# Fitting an antibody to a Kriegella HMA domain

The starting design is an antibody Fv, a paired heavy and light variable domain, and it has no confidently predicted way of sitting on its target, an HMA domain-containing protein from Kriegella. All structures and outcomes here come from computation, and none has been measured in an experiment.

Target: MVEVYRTNIRDERQADFLVKRLQEKYPTYKINFDLEDCDNILRVEGKELSAQTEHICGILEDFGFKAIILEDIPNEVSNGIE

Starting design: VH: EVQLVESGGGLVQPGGSLRLSCVASGFTFSKYAMNWVRQAPGKGLEWLSYISRRGGRTYYADSVKGRFTISRDNAKNSMYLQMNSLRAEDTAVYYCVRDVDLLSDNPDDYGFQSWGQGTLVTVSS VL: DIVMTQSPLSLPVTPGEPASISCRSSQSFPKGMDKFLDWYLQKPGQSPQLLIYLLSYRASGVPDRFSGSGSGTDFTLKISRVEAEDVGVYYCMQYVEGRTFGQGTRLEIK

A model of the two together, with the target as the first chain:
Amino acid sequence: MVEVYRTNIRDERQADFLVKRLQEKYPTYKINFDLEDCDNILRVEGKELSAQTEHICGILEDFGFKAIILEDIPNEVSNGIE
Amino acid sequence: EVQLVESGGGLVQPGGSLRLSCVASGFTFSKYAMNWVRQAPGKGLEWLSYISRRGGRTYYADSVKGRFTISRDNAKNSMYLQMNSLRAEDTAVYYCVRDVDLLSDNPDDYGFQSWGQGTLVTVSS
Amino acid sequence: DIVMTQSPLSLPVTPGEPASISCRSSQSFPKGMDKFLDWYLQKPGQSPQLLIYLLSYRASGVPDRFSGSGSGTDFTLKISRVEAEDVGVYYCMQYVEGRTFGQGTRLEIK
Repeated sequence: MVEVYRTNIRDERQADFLVKRLQEKYPTYKINFDLEDCDNILRVEGKELSAQTEHICGILEDFGFKAIILEDIPNEVSNGIE
Repeated sequence: EVQLVESGGGLVQPGGSLRLSCVASGFTFSKYAMNWVRQAPGKGLEWLSYISRRGGRTYYADSVKGRFTISRDNAKNSMYLQMNSLRAEDTAVYYCVRDVDLLSDNPDDYGFQSWGQGTLVTVSS
Repeated sequence: DIVMTQSPLSLPVTPGEPASISCRSSQSFPKGMDKFLDWYLQKPGQSPQLLIYLLSYRASGVPDRFSGSGSGTDFTLKISRVEAEDVGVYYCMQYVEGRTFGQGTRLEIK
């Protein structure tokens, strides 16, 4: 399962910090940012993601960021994060 | 070992142009965002510009916005700074600086830790 | 652009004594973003080296006599006991919005 979030993270160093925080909470998830995308995309791949959406958004909000899940993401955007 | 080598510096008159190059080796260049930082003689560090790993995003300091253009060619492991409308205040050593690798799980991979040796640009009548 | 203002600009210190360097931002950092500040040391004739990242974490190989702290607009680097090898110019850098160095603080042994 893959979920994609639009974020307001615009700095690679900020993104790297958040990936590490998220990875601590979700060690089995695949987590990455694509800041080349105009939506500053956070991509999360793992099991039972829909149960974790609020917690993932909450983690970003604890550091002053915003994340909004994108429910109808084109395949090319999801694949391009890689 | 990580190496960043700047070139293209030299003496130029005010209003002139120069193109700086940075050639990278010892790491996968396309995984890293890159920066230009300068230091005027006897002065402090000034961050100038950022380019994302694939070049889709660029940012500039106000002091150079509209005059300088950052670019990269990942096939050549190279980053560039096109400098136009040069002024005396642009006289400095220009450094190529590697940003972080977002795919690295190394917690010590924060900050500007890999710098080139710099190339001198002198803008003088 | 966010301006970072350092004080003092010159800091003569007797070896073994503490030193404190201030960095102030022109704008308050948004809530939760006041961690995005680094400290760098440029020793004579060398490229800058990272000392502190994410406000308060020491980079690899940096002695524990260096510590960083701060919030809002005011940030501090402290050296508990200055050693001769600590001579150089210290820069803060914010990366909340763009990237901006302070003007530098020159630490000297007197």

Residues are numbered sequentially along each chain, without a standard antibody scheme. Each candidate is built on, and compared with, the best design so far, called the template.

## Light CDR1 and the heavy-chain loops

Q: What does G to D at position 32 of the light chain do?

A: It ranks worse. The change puts a charge in CDR1 and restricts a flexible stretch of backbone, but neither version docks convincingly, so no contact explains the result.

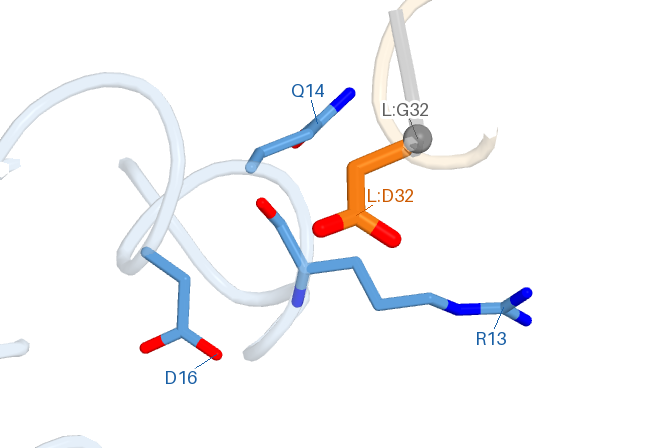
Light G to D at position 32 near target R13, Q14 and D16, with the old binder laid onto the new pose (old side chain gray, new orange, target blue). Only one of the repeated predictions is pictured each time, with dashes for its possible hydrogen bonds; the text counts only contacts that most of the models share.

Q: How about heavy V to I at position 100, with light K to S at position 31?

A: Predicted affinity falls. Heavy CDR3 gains a little bulk and light CDR1 loses a positive charge. The placement remains uncertain, and the two effects cannot be separated here.

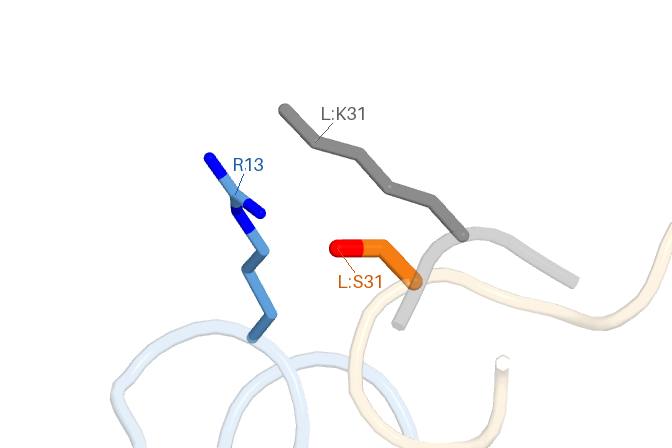
Light K to S at position 31 with target R13, the old binder laid onto the new pose.

Q: And heavy V to I at position 100 alone?

A: This also ranks worse, again without a reliable pose. The extra carbon is enough to hurt in this template, though the reason is not visible.

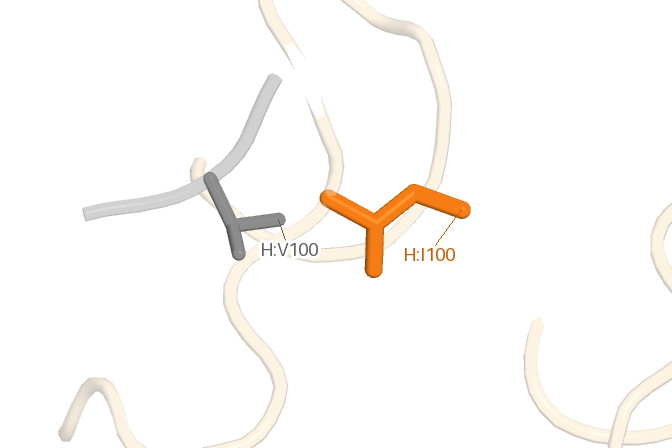
Heavy V to I at position 100, the old binder laid onto the new pose, with no target residue close enough to draw.

Q: What follows from R to N at position 54 and F to L at position 112, both heavy?

A: The pair is predicted to diminish binding. CDR2 gives up a charge and CDR3 an aromatic ring, with no trustworthy interface to show which matters. The starting design remains the template.

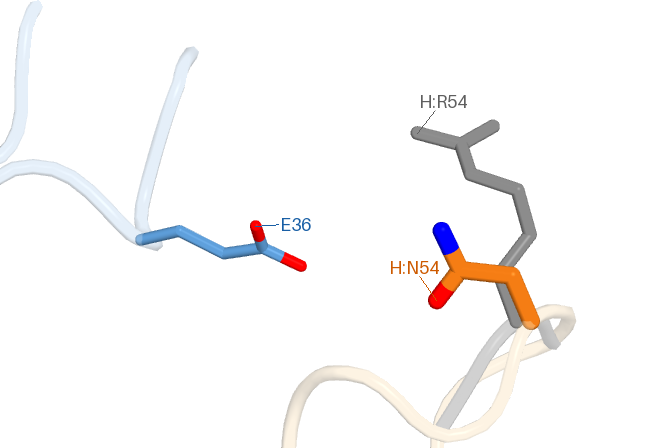
Heavy R to N at position 54 with target E36, the old binder laid onto the new pose.

## Heavy CDR2 and the surrounding loops

Q: What happens with heavy Y to D at position 59?

A: Predicted affinity rises, and this becomes the template. The antibody now settles into a defined pose, yet heavy D59 makes no consistent contact with the target. Its effect may be indirect, through the shape or charge of the arginine-rich CDR2, but the contacts do not settle this.

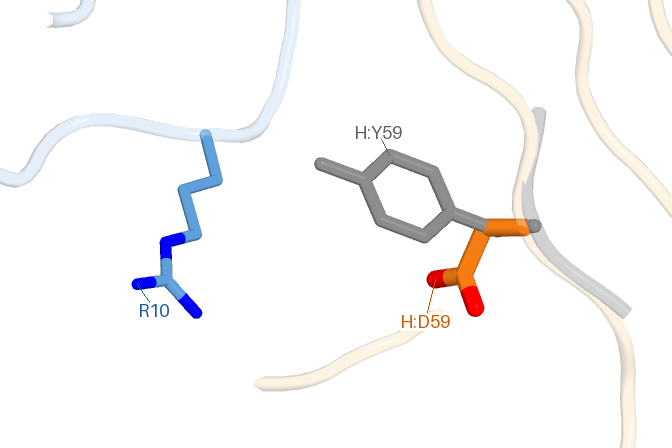
Heavy Y to D at position 59, shown with target R10.

Q: Staying in CDR2, what about heavy R to S at position 57?

A: The candidate ranks far worse. Heavy R57 hydrogen-bonds to target N40 and to the backbone of target L35, despite lying near the like charge of target R10. With serine, the pose is no longer dependable. Those bonds to the target's loop appear to be worth more than any relief from repulsion.

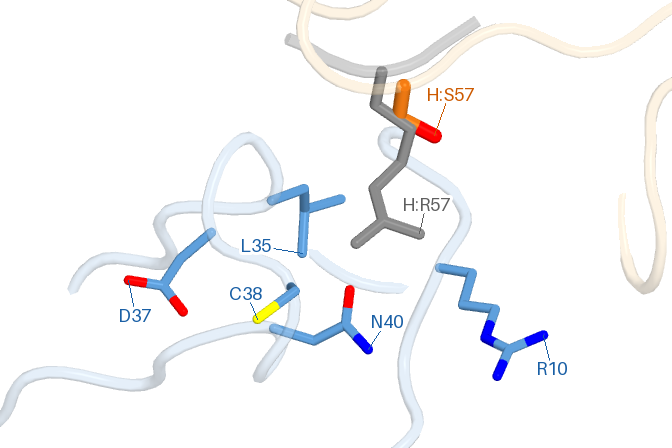
Heavy R to S at position 57, laid onto the earlier pose beside target R10, L35, D37, C38 and N40.

Q: How does heavy R to I at position 57 fare alongside light M to Y at position 93?

A: Predicted affinity falls steeply, and the docking becomes uncertain. Isoleucine's side chain cannot make arginine's hydrogen bonds, which could account for the loss. Light M93, in CDR3, only grazes target R13, but a bulky tyrosine there may also contribute.

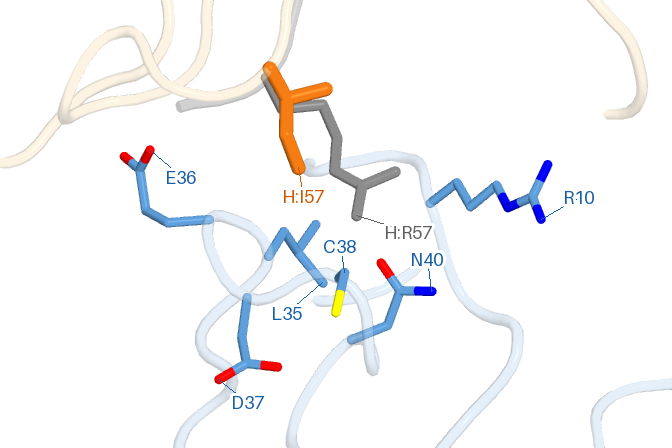
Heavy R to I at position 57, laid onto the earlier pose beside target R10, L35 to C38, and N40.

Q: What about heavy L to M at position 103, light D to I at position 38 and light V to I at position 96?

A: Together they rank much worse, leaving no clear pose. In the template, heavy L103 rests against target N32, light D38 forms a salt bridge with target R13, and light V96 makes a backbone hydrogen bond to target Q14. Removing the charge partner of target R13 is the likeliest cause chemically, though no candidate tests it alone.

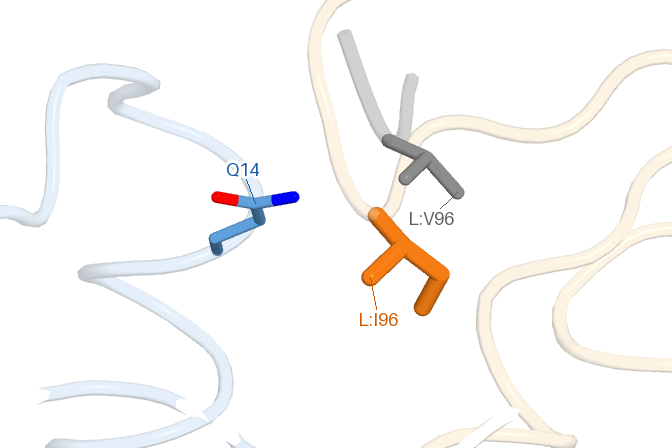
Light V to I at position 96, shown with target Q14.

Q: What does heavy R to D at position 54 do?

A: It is predicted to diminish binding sharply. Heavy R54 forms a salt bridge with target D34, on a strand, and both lies against target E36 and shares a backbone hydrogen bond with it. Aspartate would bring a negative charge to these acidic residues, which plausibly explains why the pose dissolves.

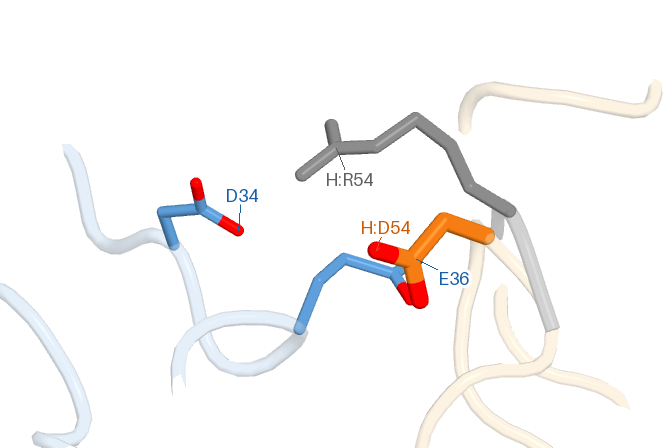
Heavy R to D at position 54, laid onto the earlier pose beside target D34 and E36.

Q: And heavy R to H at position 57?

A: Predicted affinity falls a long way, and confidence in the pose goes with it. Histidine can form hydrogen bonds, but it is shorter than arginine and mostly uncharged. Reaching target L35 and N40 seems to take arginine's length as well as its hydrogen-bond donors.

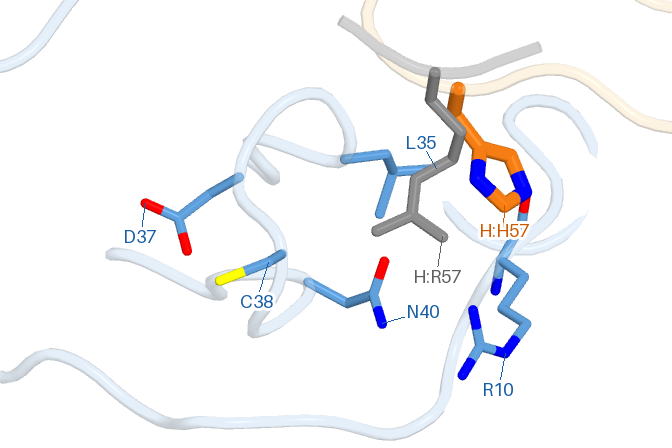
Heavy R to H at position 57, with target R10, L35, D37, C38 and N40.

Q: What comes of heavy L to V at position 103?

A: The ranking is essentially unchanged, and the template stays. The shorter valine gives up leucine's contact with target N32 and finds no lasting replacement, so that contact probably contributes little.

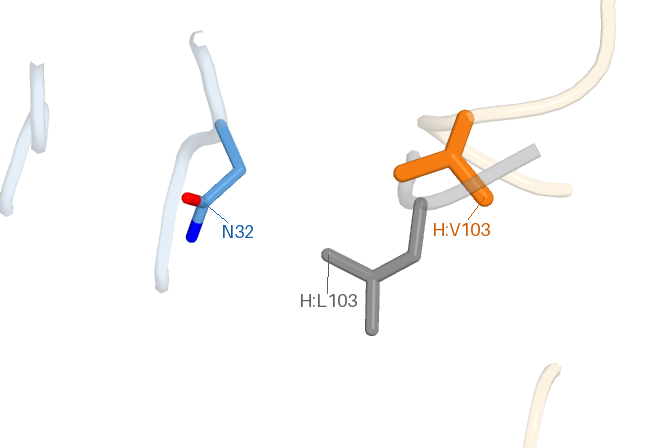
Heavy L to V at position 103, shown with target N32.

## The light-chain loops and heavy CDR1

Q: What do M to Q at position 33 and L to F at position 54, both light, do?

A: They are predicted to boost binding, and both are carried forward. In CDR1, light M33 lies against target G64 and F65. Glutamine keeps the contact with F65 and adds a hydrogen bond to the backbone of target F63. In CDR2, phenylalanine extends leucine's packing on target F17 to include target D16. An added polar bond and broader coverage of the helix are both plausible gains, and their shares are unknown.

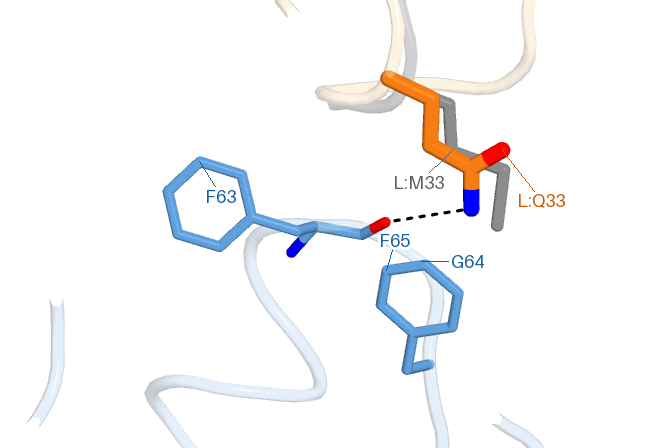
Light M to Q at position 33, with target F63, G64 and F65.

Q: How do heavy A to R at position 33, light F to L at position 54 and light R to H at position 99 combine?

A: The combination ranks worse. Heavy A33 simply sits against target E12, whereas arginine also forms salt bridges with target D11 and E12. Meanwhile, light position 99 trades its salt bridge to target D11 for a faint touch, light L54 no longer reaches target D16, and heavy Y50 loses its hydrogen bond and packing with target E12. The new salt bridges apparently do not cover these losses.

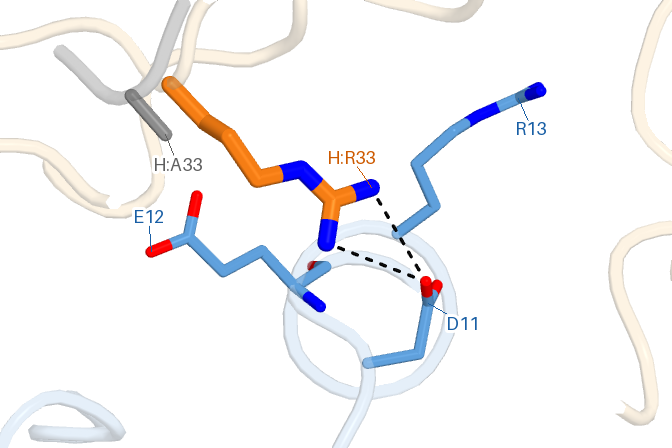
Heavy A to R at position 33, with target D11, E12 and R13.

Q: What about light F to L at position 36?

A: Predicted affinity falls. Leucine touches the same target residues as this CDR1 phenylalanine, Q14, F17 and F65, but the broad ring probably fills the space among them better. Heavy V100 also slips off target R13, suggesting a shift in the wider fit.

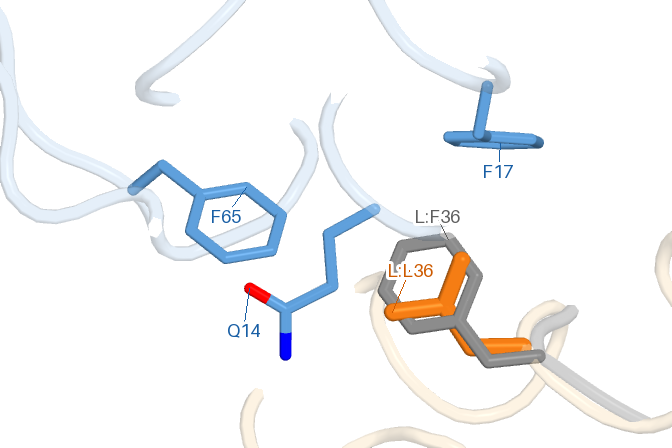
Light F to L at position 36, with target Q14, F17 and F65.

Q: What happens with heavy A to R at position 33, light Y to F at position 95 and light R to H at position 99?

A: This candidate ranks better and becomes the template. Heavy R33 again pairs with target D11 and E12, while light H99 only brushes D11 and heavy Y50 loses its hold on E12. In light CDR3, F95 gives up tyrosine's hydrogen bond to target R13 but keeps the packing against it and the backbone bond to target Q14. Heavy D99 also comes to rest against target R13.

The earlier candidate with heavy R33 and light H99 had light L54 and Y95, whereas this one has phenylalanine at both. Either difference, or both, could explain the opposite outcomes.

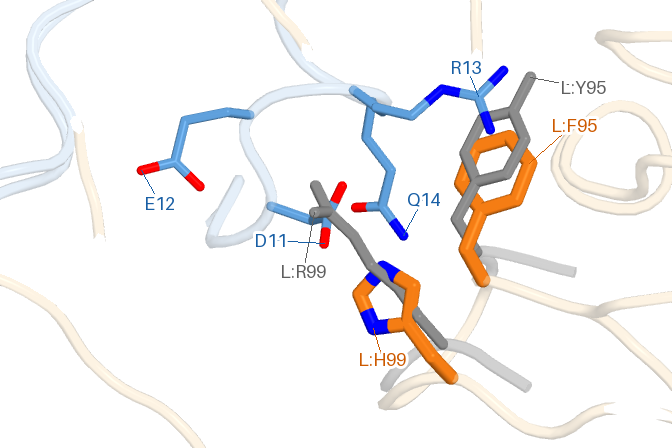
Light Y to F at position 95 and R to H at position 99, with target D11, E12, R13 and Q14.

## Heavy CDR3 and CDR2

Q: How do heavy Y to V at position 50, heavy L to V at position 102 and light K to L at position 31 fare?

A: Predicted affinity falls substantially. Heavy L102 nestles against E12, A15 and D16 on the target's helix, while valine only skims E12 and D16. Heavy position 50 loses what was already a marginal contact, and light position 31 stays at the fringe of target D62, F63 and G64. Heavy G56 also loses its backbone bond to target E36, and heavy V100 its packing on target E12. A few contacts form elsewhere, but the shortened residue 102 is a reasonable, unproven suspect.

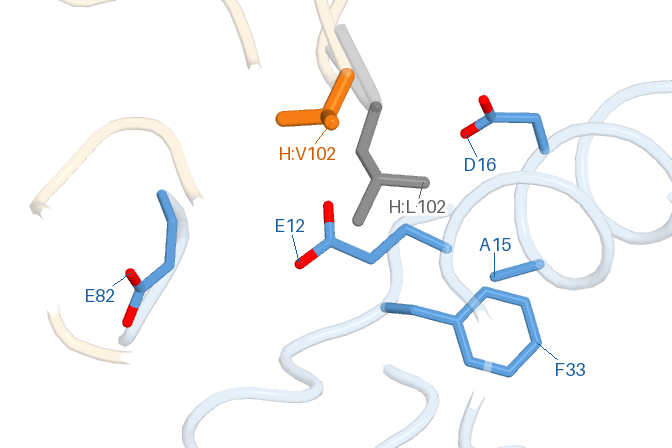
Heavy L to V at position 102, with target E12, A15, D16, F33 and E82.

Q: What does heavy Y to N at position 110 do?

A: It is predicted to boost binding and is kept. Tyrosine makes only glancing contact with target R13 and D16, as does asparagine, which also grazes target K20. Heavy D99 stops packing against target R13. A small polar residue may suit this charged edge, but the contacts offer no clear explanation.

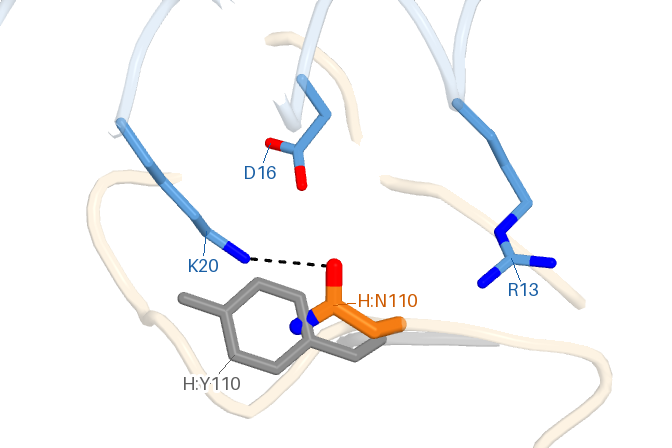
Heavy Y to N at position 110, with target R13, D16 and K20.

Q: What about heavy Y to Q at position 50, heavy R to T at position 57 and light K to I at position 35?

A: The set ranks worse. Heavy position 50 stays peripheral, and light I35 adds target F63 to lysine's contact with target F17. Heavy T57, however, lacks arginine's hydrogen bonds to target L35 and N40. Heavy R54 and G56 lose their backbone bonds to target E36, and heavy L102 leaves target A15. A loosened CDR2 fits the other changes at position 57, although it is not isolated here.

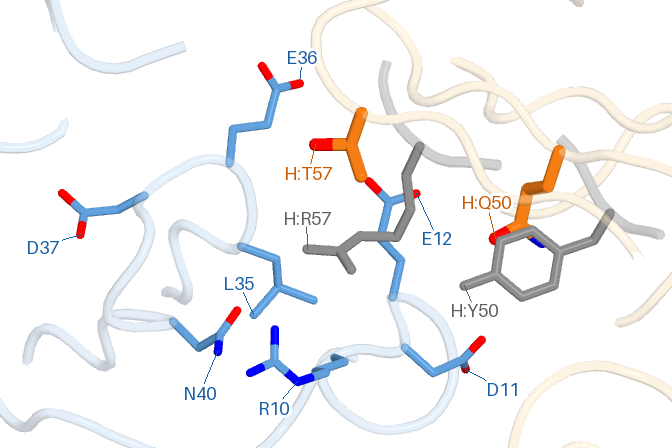
Heavy R to T at position 57 and Y to Q at position 50, with target R10 to E12, L35 to D37, and N40.

## The whole interface

The best design is the candidate that introduces heavy N110. It ranks far better than the start and has a confidently predicted interface. It carries heavy R33, D59 and N110, and light Q33, F54, F95 and H99.

Final design: VH: EVQLVESGGGLVQPGGSLRLSCVASGFTFSKYRMNWVRQAPGKGLEWLSYISRRGGRTDYADSVKGRFTISRDNAKNSMYLQMNSLRAEDTAVYYCVRDVDLLSDNPDDNGFQSWGQGTLVTVSS VL: DIVMTQSPLSLPVTPGEPASISCRSSQSFPKGQDKFLDWYLQKPGQSPQLLIYFLSYRASGVPDRFSGSGSGTDFTLKISRVEAEDVGVYYCMQFVEGHTFGQGTRLEIK

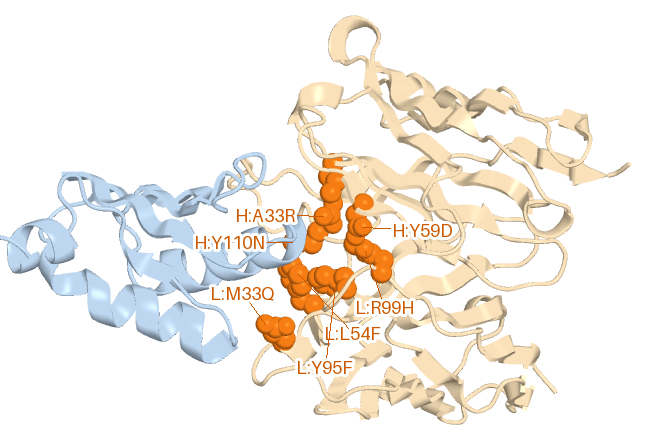
The final complex, with the target pale blue, the binder pale orange and side chains that differ from the start as orange spheres.

The predictions favor long, positively charged side chains facing the target's acidic residues and their neighbouring loop. Heavy R33 pairs with target D11 and E12, heavy R54 pairs with target D34, and heavy R57 hydrogen-bonds to target L35 and N40. Heavy S52, R54 and G56 add hydrogen bonds to target E36.

Along the target's helix, they favor well-fitted hydrophobic residues: heavy V100 and L102 around target E12 to D16, and aromatic rings at light positions 36, 54 and 95 against target R13, Q14 and F17. Light D38 supplies a negative partner for target R13, and light Q33 a hydrogen-bond donor for the backbone of target F63. Heavy D59 and N110 are favored despite little direct contact, while heavy position 103 tolerates valine.

The predictions argue against an acid at heavy position 54, shorter substitutes for heavy R57 and leucine in place of light F36. More tentatively, they discourage removing the charge of light D38 or trimming heavy L102.